Side-chain swaps in a nanobody directed at a DUF35 domain protein

The nanobody covers a patch of β-strands and adjoining loops on its target, a DUF35 domain-containing protein from a Rhodobiaceae bacterium. The patch mixes hydrophobic and aromatic side chains with polar and charged ones. All structures and binding effects here are computed, not measured, and may be mistaken.

Target sequence: MDILQVYKCVKCSKETFPQKLICNNCGSIDFIMINSEHAIVEETSIIRHMLGSKDWKPRKIGSVRTNKGVLLTVGLSDEIVSGDKIILFQKDGAILGRKE

Starting nanobody: QVKLEESGGGLVQAGGSLRLSCAASERSGSIKAMAWFRQAPGAEREFVAVIRLSNGVTYYADSVKGRFTISRDNAKVTVYLQMNNLKREDTAVYFCAVLLRRLLTDNEKNYDYWGQGTQVTVSS

The predicted pose of the binder on its target:
Amino acid sequence: MDILQVYKCVKCSKETFPQKLICNNCGSIDFIMINSEHAIVEETSIIRHMLGSKDWKPRKIGSVRTNKGVLLTVGLSDEIVSGDKIILFQKDGAILGRKE
Amino acid sequence: QVKLEESGGGLVQAGGSLRLSCAASERSGSIKAMAWFRQAPGAEREFVAVIRLSNGVTYYADSVKGRFTISRDNAKVTVYLQMNNLKREDTAVYFCAVLLRRLLTDNEKNYDYWGQGTQVTVSS
């Protein structure tokens, strides 16, 4: 499991995810990858069905916001609710959150 | 294969300055960026600064911003770290590292080659 990395513009410090070719704030093409592991859950919902999947189990997802304002949609454990502080990580190509 | 030689470390009083150098042996022009990391006793190695060799773009850790300057020699594959207003907490072994790819990173696991390190000691 890897700490999520986001892309920080080296000129204006705006953080983004996923990677962009050009900074939306200042037009720079220069970025650095940095760790971004802390976020707060804003909203949650449950995906009950996945098209083309016969064995889909309901899964919680949420919109979460990092300390620098990056908004992400991530997979969450069932116990996590709006307002919770979480640690972001990547596993098997998915962005996930676990309770701090 | 890349060989890195760091120099310039030593003992200095708090408030003082040191300049570190790192020269890389270059076989193919494959080095895209060079960085400094440091490791204090009992601590994990931490990022200090990185410079992209092609255009001089830099990035610094917050703890050194405004006090340290990374620079490059355009004629050589060499980078420098000018360290001003040194503090006791700057005491560490300083490592030079290289990236063979263009995307900069502060994560040590993404760096391709490492120097042996040079000791910097800041006395009270």

Numbering is sequential along each chain and follows no antibody scheme. Residues numbered up to 35 below belong to the target, and those from 52 upward to the binder. The binder's CDR3 lies along the target strand containing M33, while CDR2 meets the target's K8, V10, D30 and I32. Each mutant is built on the current lead, initially the starting nanobody, and compared with it.

L103F changes a CDR3 leucine that rests against the target's Y7, F31 and M33. Relative to the current lead, the swap is predicted to weaken the association. The mutant cannot be placed reliably on the target. Aromatic neighbors might seem to suit phenylalanine, but its rigid ring may be too large for the space between them.

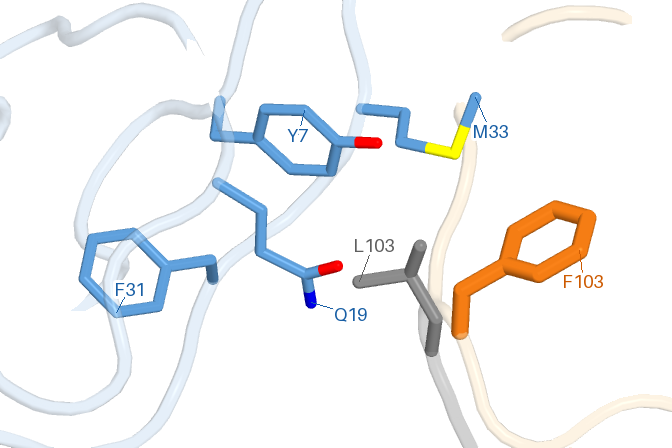
L103F beside the target's Y7, F31 and M33, with the old side chain in gray, the new one in orange and target residues in blue. In every panel, a dashed line is a polar contact in that particular model; the text counts only contacts that most of the models share.

D106Y replaces a CDR3 aspartate that touches the target's I34 and forms a main-chain hydrogen bond with M33. In the model, this variant looks like a worse binder than the current lead. Its position on the target is uncertain. With the two backbones so close, there may be little room for a tyrosine ring.

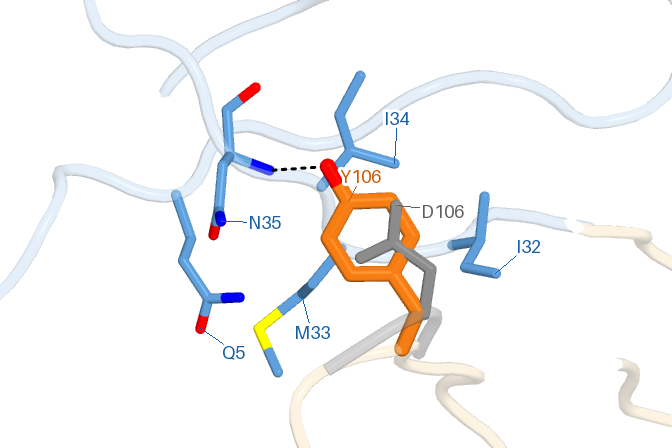
D106Y with the target's I32, M33 and I34.

Y59F+L103G+D106F alters those same CDR3 positions and also Y59 in CDR2, which hydrogen-bonds to the target's K8 and leans on K8 and I32. The combination is predicted to hurt binding badly. No dependable binding mode emerges. Losing the tyrosine hydroxyl, removing the side chain at 103 and adding a ring at 106 could each contribute.

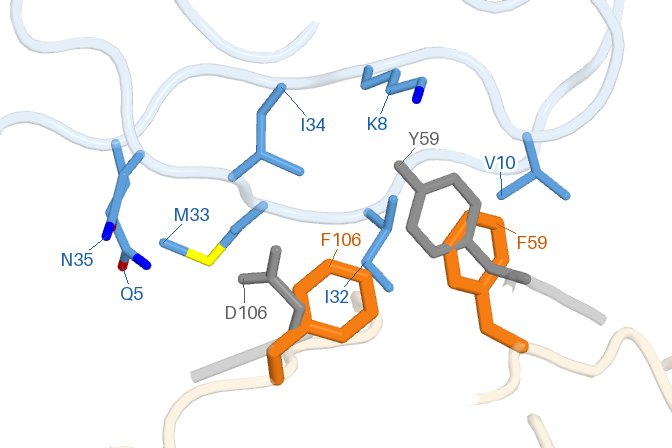
D106F and Y59F with the target's K8, I32, M33 and I34.

V57D+Y59L+L104A changes Y59 along with V57, which touches the target's V10 and D30, and L104, which covers I32 and bonds to the backbone of M33. These swaps greatly weaken the computed association, and the model does not settle on a pose. An aspartate at 57 may repel D30, while the smaller residues at 59 and 104 would leave I32 less covered.

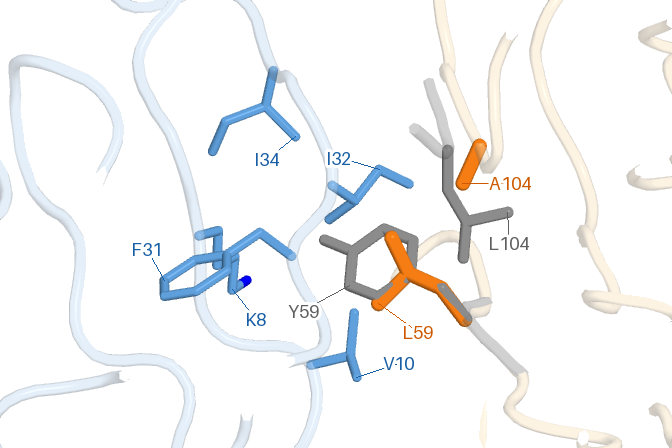
Y59L and L104A near the target's K8, V10 and I32, with the mutant overlaid on the earlier design's pose.

D106V returns to the aspartate next to the target's M33 and I34. The variant is predicted to be a far better binder and becomes the current lead. V106 keeps the main-chain bond to M33 and touches both I32 and I34. A compact hydrophobic group probably suits these isoleucines better than a carboxylate, which is costly to strip of water, and β-branching favors an extended backbone. In this lead, the binder's T105 also hydrogen-bonds to the target's Q5.

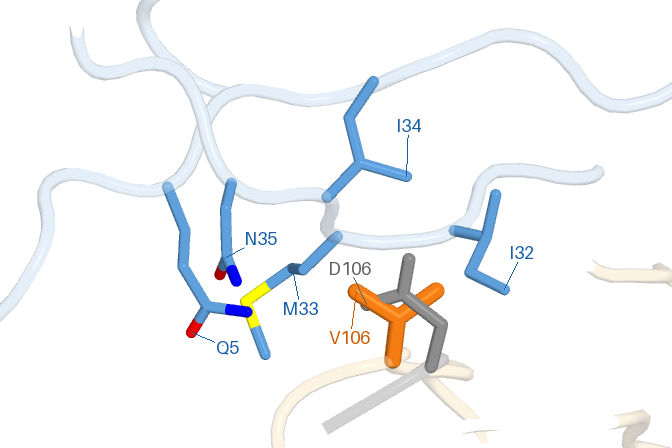
D106V with the target's I32, M33 and I34.

V57A shortens the CDR2 valine, which in the current lead sits against the target's V10. The swap appears to hurt binding in the model. Alanine only grazes V10, suggesting that even this small hydrophobic contact is worth keeping.

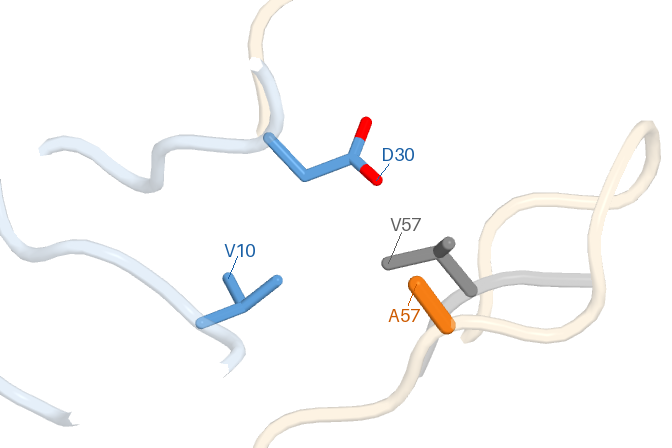
V57A with the target's V10 and D30.

T105V+N107T+N110D changes three polar CDR3 residues. T105 bonds to the target's Q5 and touches M33, N107 lies against Q5, and N110 brushes both. Relative to the current lead, the predicted association is much weaker. V105 still touches M33 but cannot bond to Q5; T107 takes up a bond to Q5, and D110 makes no lasting contact. The V106 main-chain bond to M33 disappears, as does a salt bridge from the binder's K109 to the target's D2. The loop seems to have shifted, though no single swap can be blamed.

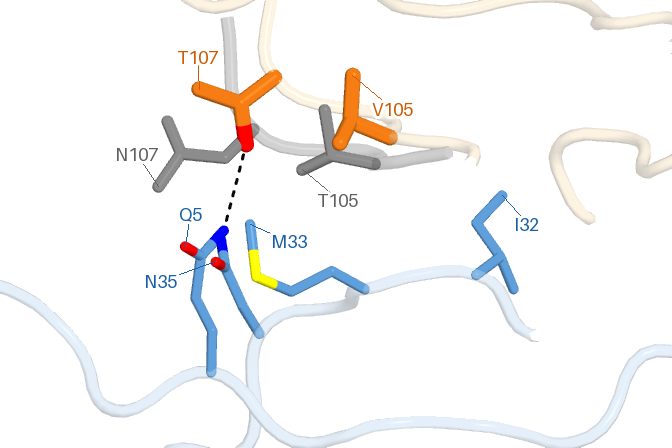
T105V and N107T with the target's Q5, M33 and N35.

V106T alters the valine that contacts the target's I32 and I34. The variant looks like a far worse binder in the prediction, and its placement is unreliable. Threonine has nearly the shape of valine, with a hydroxyl in place of one methyl group, so this position probably needs nonpolar character as well as a fitting shape.

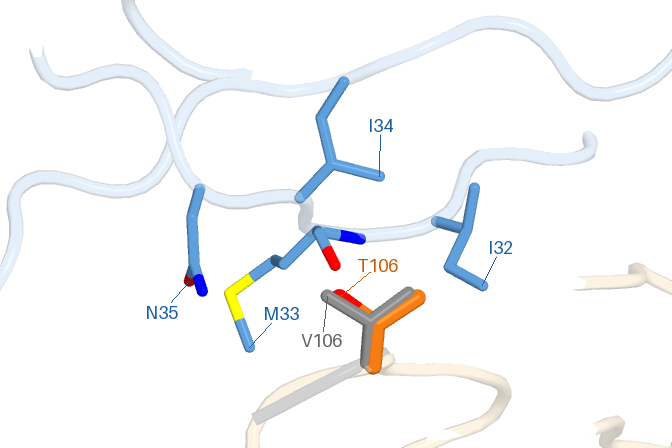
V106T near the target's I32, M33 and I34, with the mutant overlaid on the earlier design's pose.

N55I+V57P+L104F replaces N55, which just reaches the target's D30, together with V57 beside V10 and L104 over I32. The combination is expected to hurt binding severely. The model gives no trustworthy complex. Proline may distort CDR2 and phenylalanine may crowd the strand contact, but the effects cannot be separated.

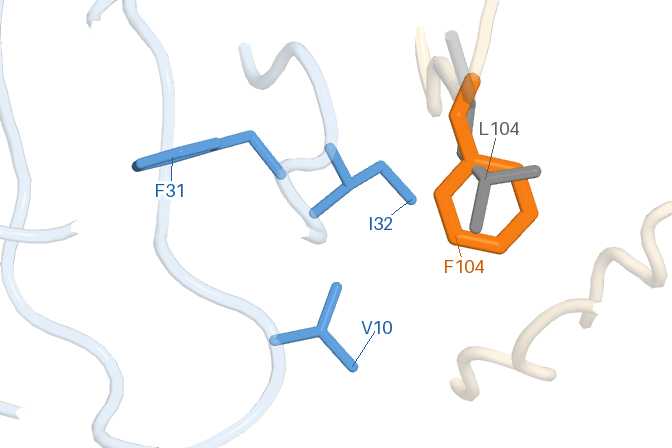
L104F with the target's V10, F31 and I32.

T105L replaces the threonine that bonds to the target's Q5 and touches M33. The swap sharply weakens the modelled association, leaving no well-defined pose. Leucine is larger and offers Q5 no side-chain hydrogen bond, which suggests that a small polar residue fits here better than added hydrophobic bulk.

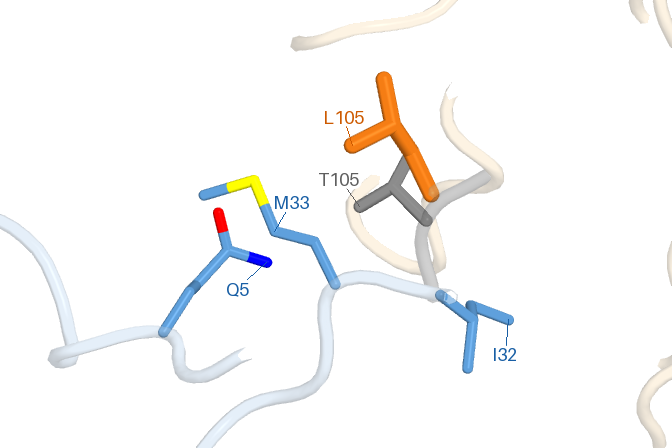
T105L with the target's Q5, I32 and M33.

L104V+T105F+V106Q rewrites the middle of the CDR3 stretch that contacts the target's Q5 and I32 through I34. This variant is predicted to be a much poorer binder than the current lead. It cannot be docked with confidence. A nonpolar ring at 105 and a polar group at 106 reverse the apparent preferences of those positions, although the shorter residue at 104 may also matter.

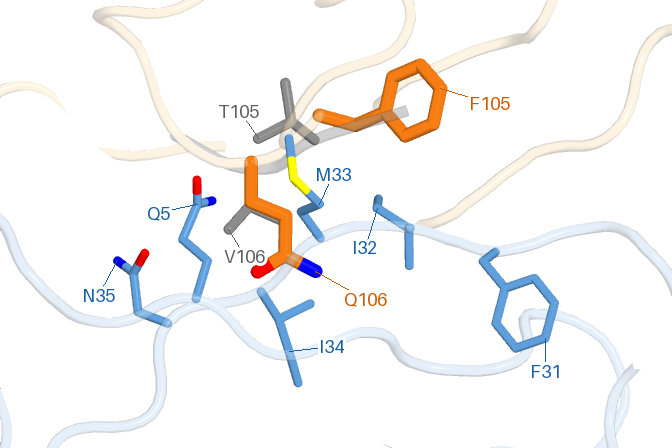
T105F and V106Q near the target's Q5, M33 and I34, with the mutant overlaid on the earlier design's pose.

R52Q+N55V+R102L changes the residues around the target's D30, where R52 and R102 form salt bridges and N55 makes a glancing contact. The set seems to hurt predicted binding. None of the replacements stays in touch with the target. Lost charge pairing is the likely reason, though the share of each arginine is unknown.

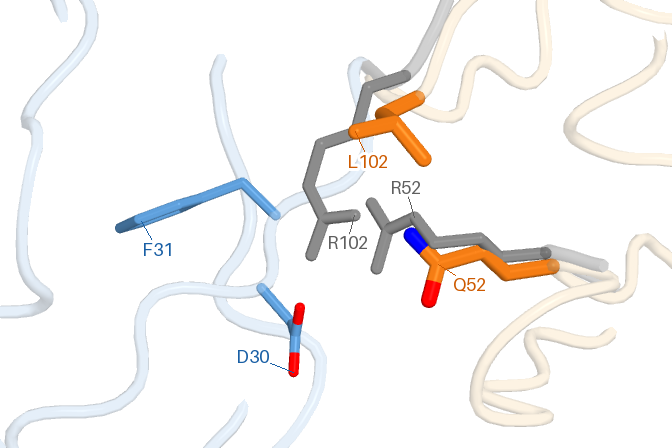
R52Q and R102L with the target's D30 and F31.

L104Y enlarges the leucine that covers the target's I32 and bonds to the M33 backbone. Relative to the current lead, it greatly weakens the computed association. Y104 retains those interactions, but the binder's L103 loses Y7 and F31, and R102 loses its salt bridge to D30. The ring probably displaces the preceding part of the loop, showing how a swap can preserve its own contacts at the expense of its neighbors'.

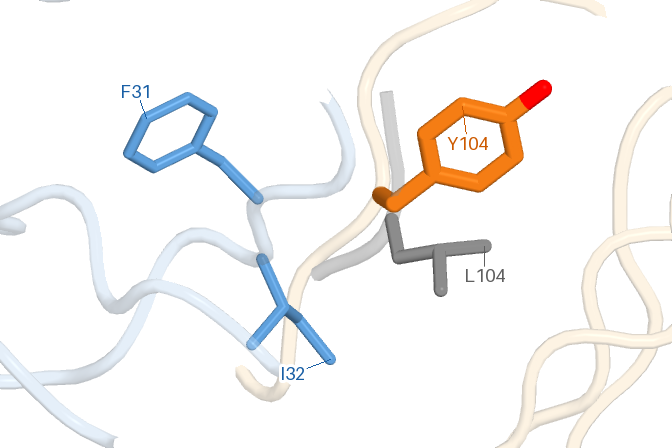
L104Y with the target's F31 and I32.

L100E+L103V+T105N changes L100, which has no persistent target contact, L103 against the target's Y7, F31 and M33, and T105 beside Q5 and M33. The variant looks like a better binder in the model and becomes the current lead. E100 stays off the target, V103 keeps the leucine's partners and adds I32, and N105 bonds to Q5 while giving up M33. The binder's L104 gains a main-chain bond to F31, and N107 gains a hydrogen bond to N35. The loop may sit more closely along the strand, but the gain belongs to the three swaps together.

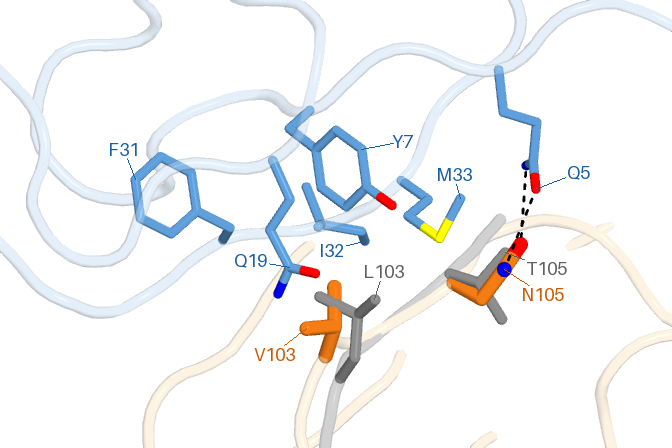
L103V and T105N with the target's Q5, Y7, F31, I32 and M33.

L53W+L104P+N105T alters L53, which makes no regular contact, L104, which covers the target's I32 and bonds to the F31 and M33 backbone, and N105, the partner of Q5. The combination is predicted to hurt binding substantially. W53 finds no steady partner and T105 keeps the Q5 bond. P104 retains the M33 bond but loses F31 and I32, consistent with proline's missing amide hydrogen and limited reach. The links from N107 to N35 and from K109 to D2 are also lost.

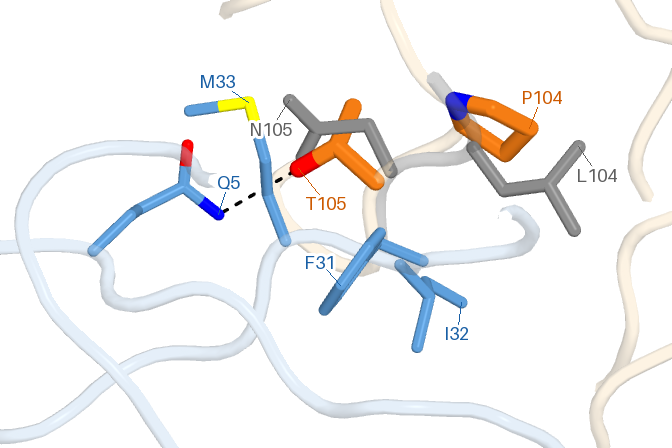
L104P and N105T with the target's Q5, F31, I32 and M33.

R52K+V57T+N105T makes conservative changes to R52, paired with the target's D30, to V57, which now touches V10 and D30, and to N105 beside Q5. The swaps weaken the predicted association. K52 keeps the salt bridge, T57 keeps its contacts and adds a hydrogen bond to D30, and T105 bonds to Q5 and touches M33. The swapped residues' own contacts thus do not explain the result. Elsewhere, V103 loses F31 and N107 loses N35. The latter bond is absent from both mutants carrying N105T, hinting that asparagine at 105 helps position its neighbor.

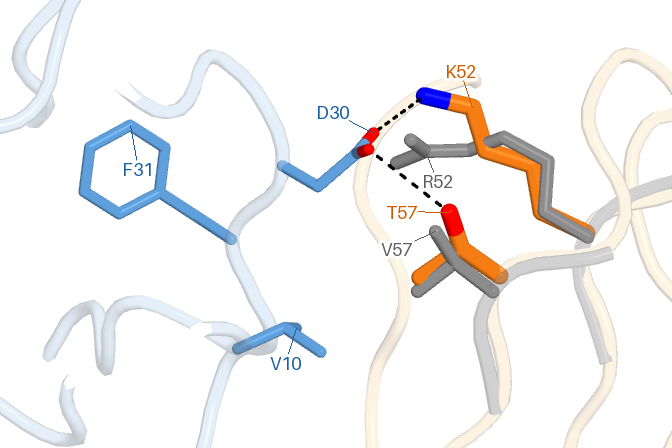
V57T and R52K with the target's V10, D30 and F31.

L104N+N105H+K109R changes L104 on the target's strand, N105 at Q5, and K109, which forms a salt bridge with D2. The variant is expected to be a far worse binder than the current lead. No convincing pose is found. A polar amide over I32 is a plausible cause, though the bulkier residues at 105 and 109 may contribute.

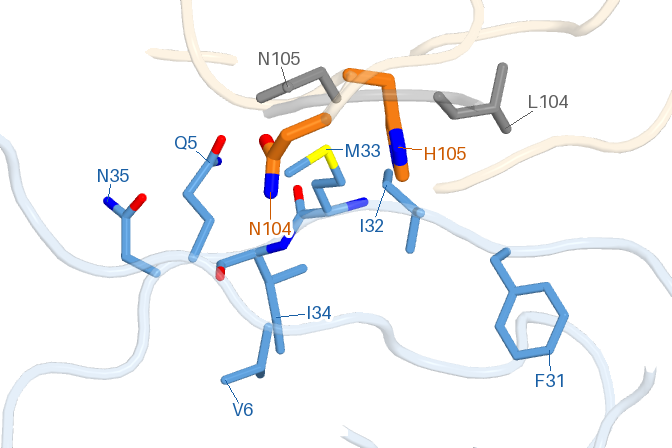
L104N and N105H near the target's Q5, I32 and M33, with the mutant overlaid on the earlier design's pose.

The best design overall carries L100E+L103V+T105N+D106V. It is predicted to bind far better than the starting nanobody, with moderate confidence in the modelled interface.

Final nanobody: QVKLEESGGGLVQAGGSLRLSCAASERSGSIKAMAWFRQAPGAEREFVAVIRLSNGVTYYADSVKGRFTISRDNAKVTVYLQMNNLKREDTAVYFCAVLERRVLNVNEKNYDYWGQGTQVTVSS

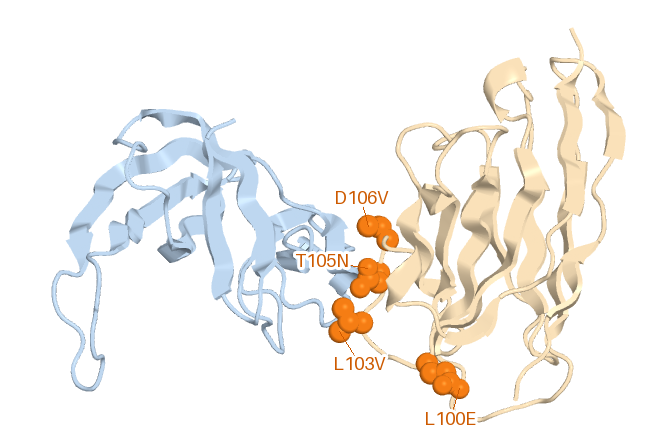
The final complex, with the target in pale blue, the binder in pale orange and side chains that differ from the start as orange spheres.

For this target, the predictions favor a CDR3 that runs along the F31 to I34 strand, held by main-chain hydrogen bonds from binder positions 104 and 106. Moderate-sized aliphatic side chains suit the hydrophobic surface: valine at 103 against Y7, F31, I32 and M33, leucine at 104 over I32, and valine at 106 against I32 and I34. Position 106 has the clearest support from single swaps. Polar residues suit the margin, with asparagine at 105 bonding to Q5, asparagine at 107 to N35, and lysine at 109 pairing with D2.

In CDR2, the predictions favor keeping R52 and N55 facing the target's D30, V57 against V10, and Y59 beside K8 and I32, although only position 57 is tested alone. They disfavor aromatic rings at 103, 104 and 106, polar groups at 106, hydrophobic bulk at 105 and shortening of V57. Mutants that introduce proline at 57 or 104, or remove the positive charges around D30, also fare poorly in the model, with the caveat that each carries other swaps.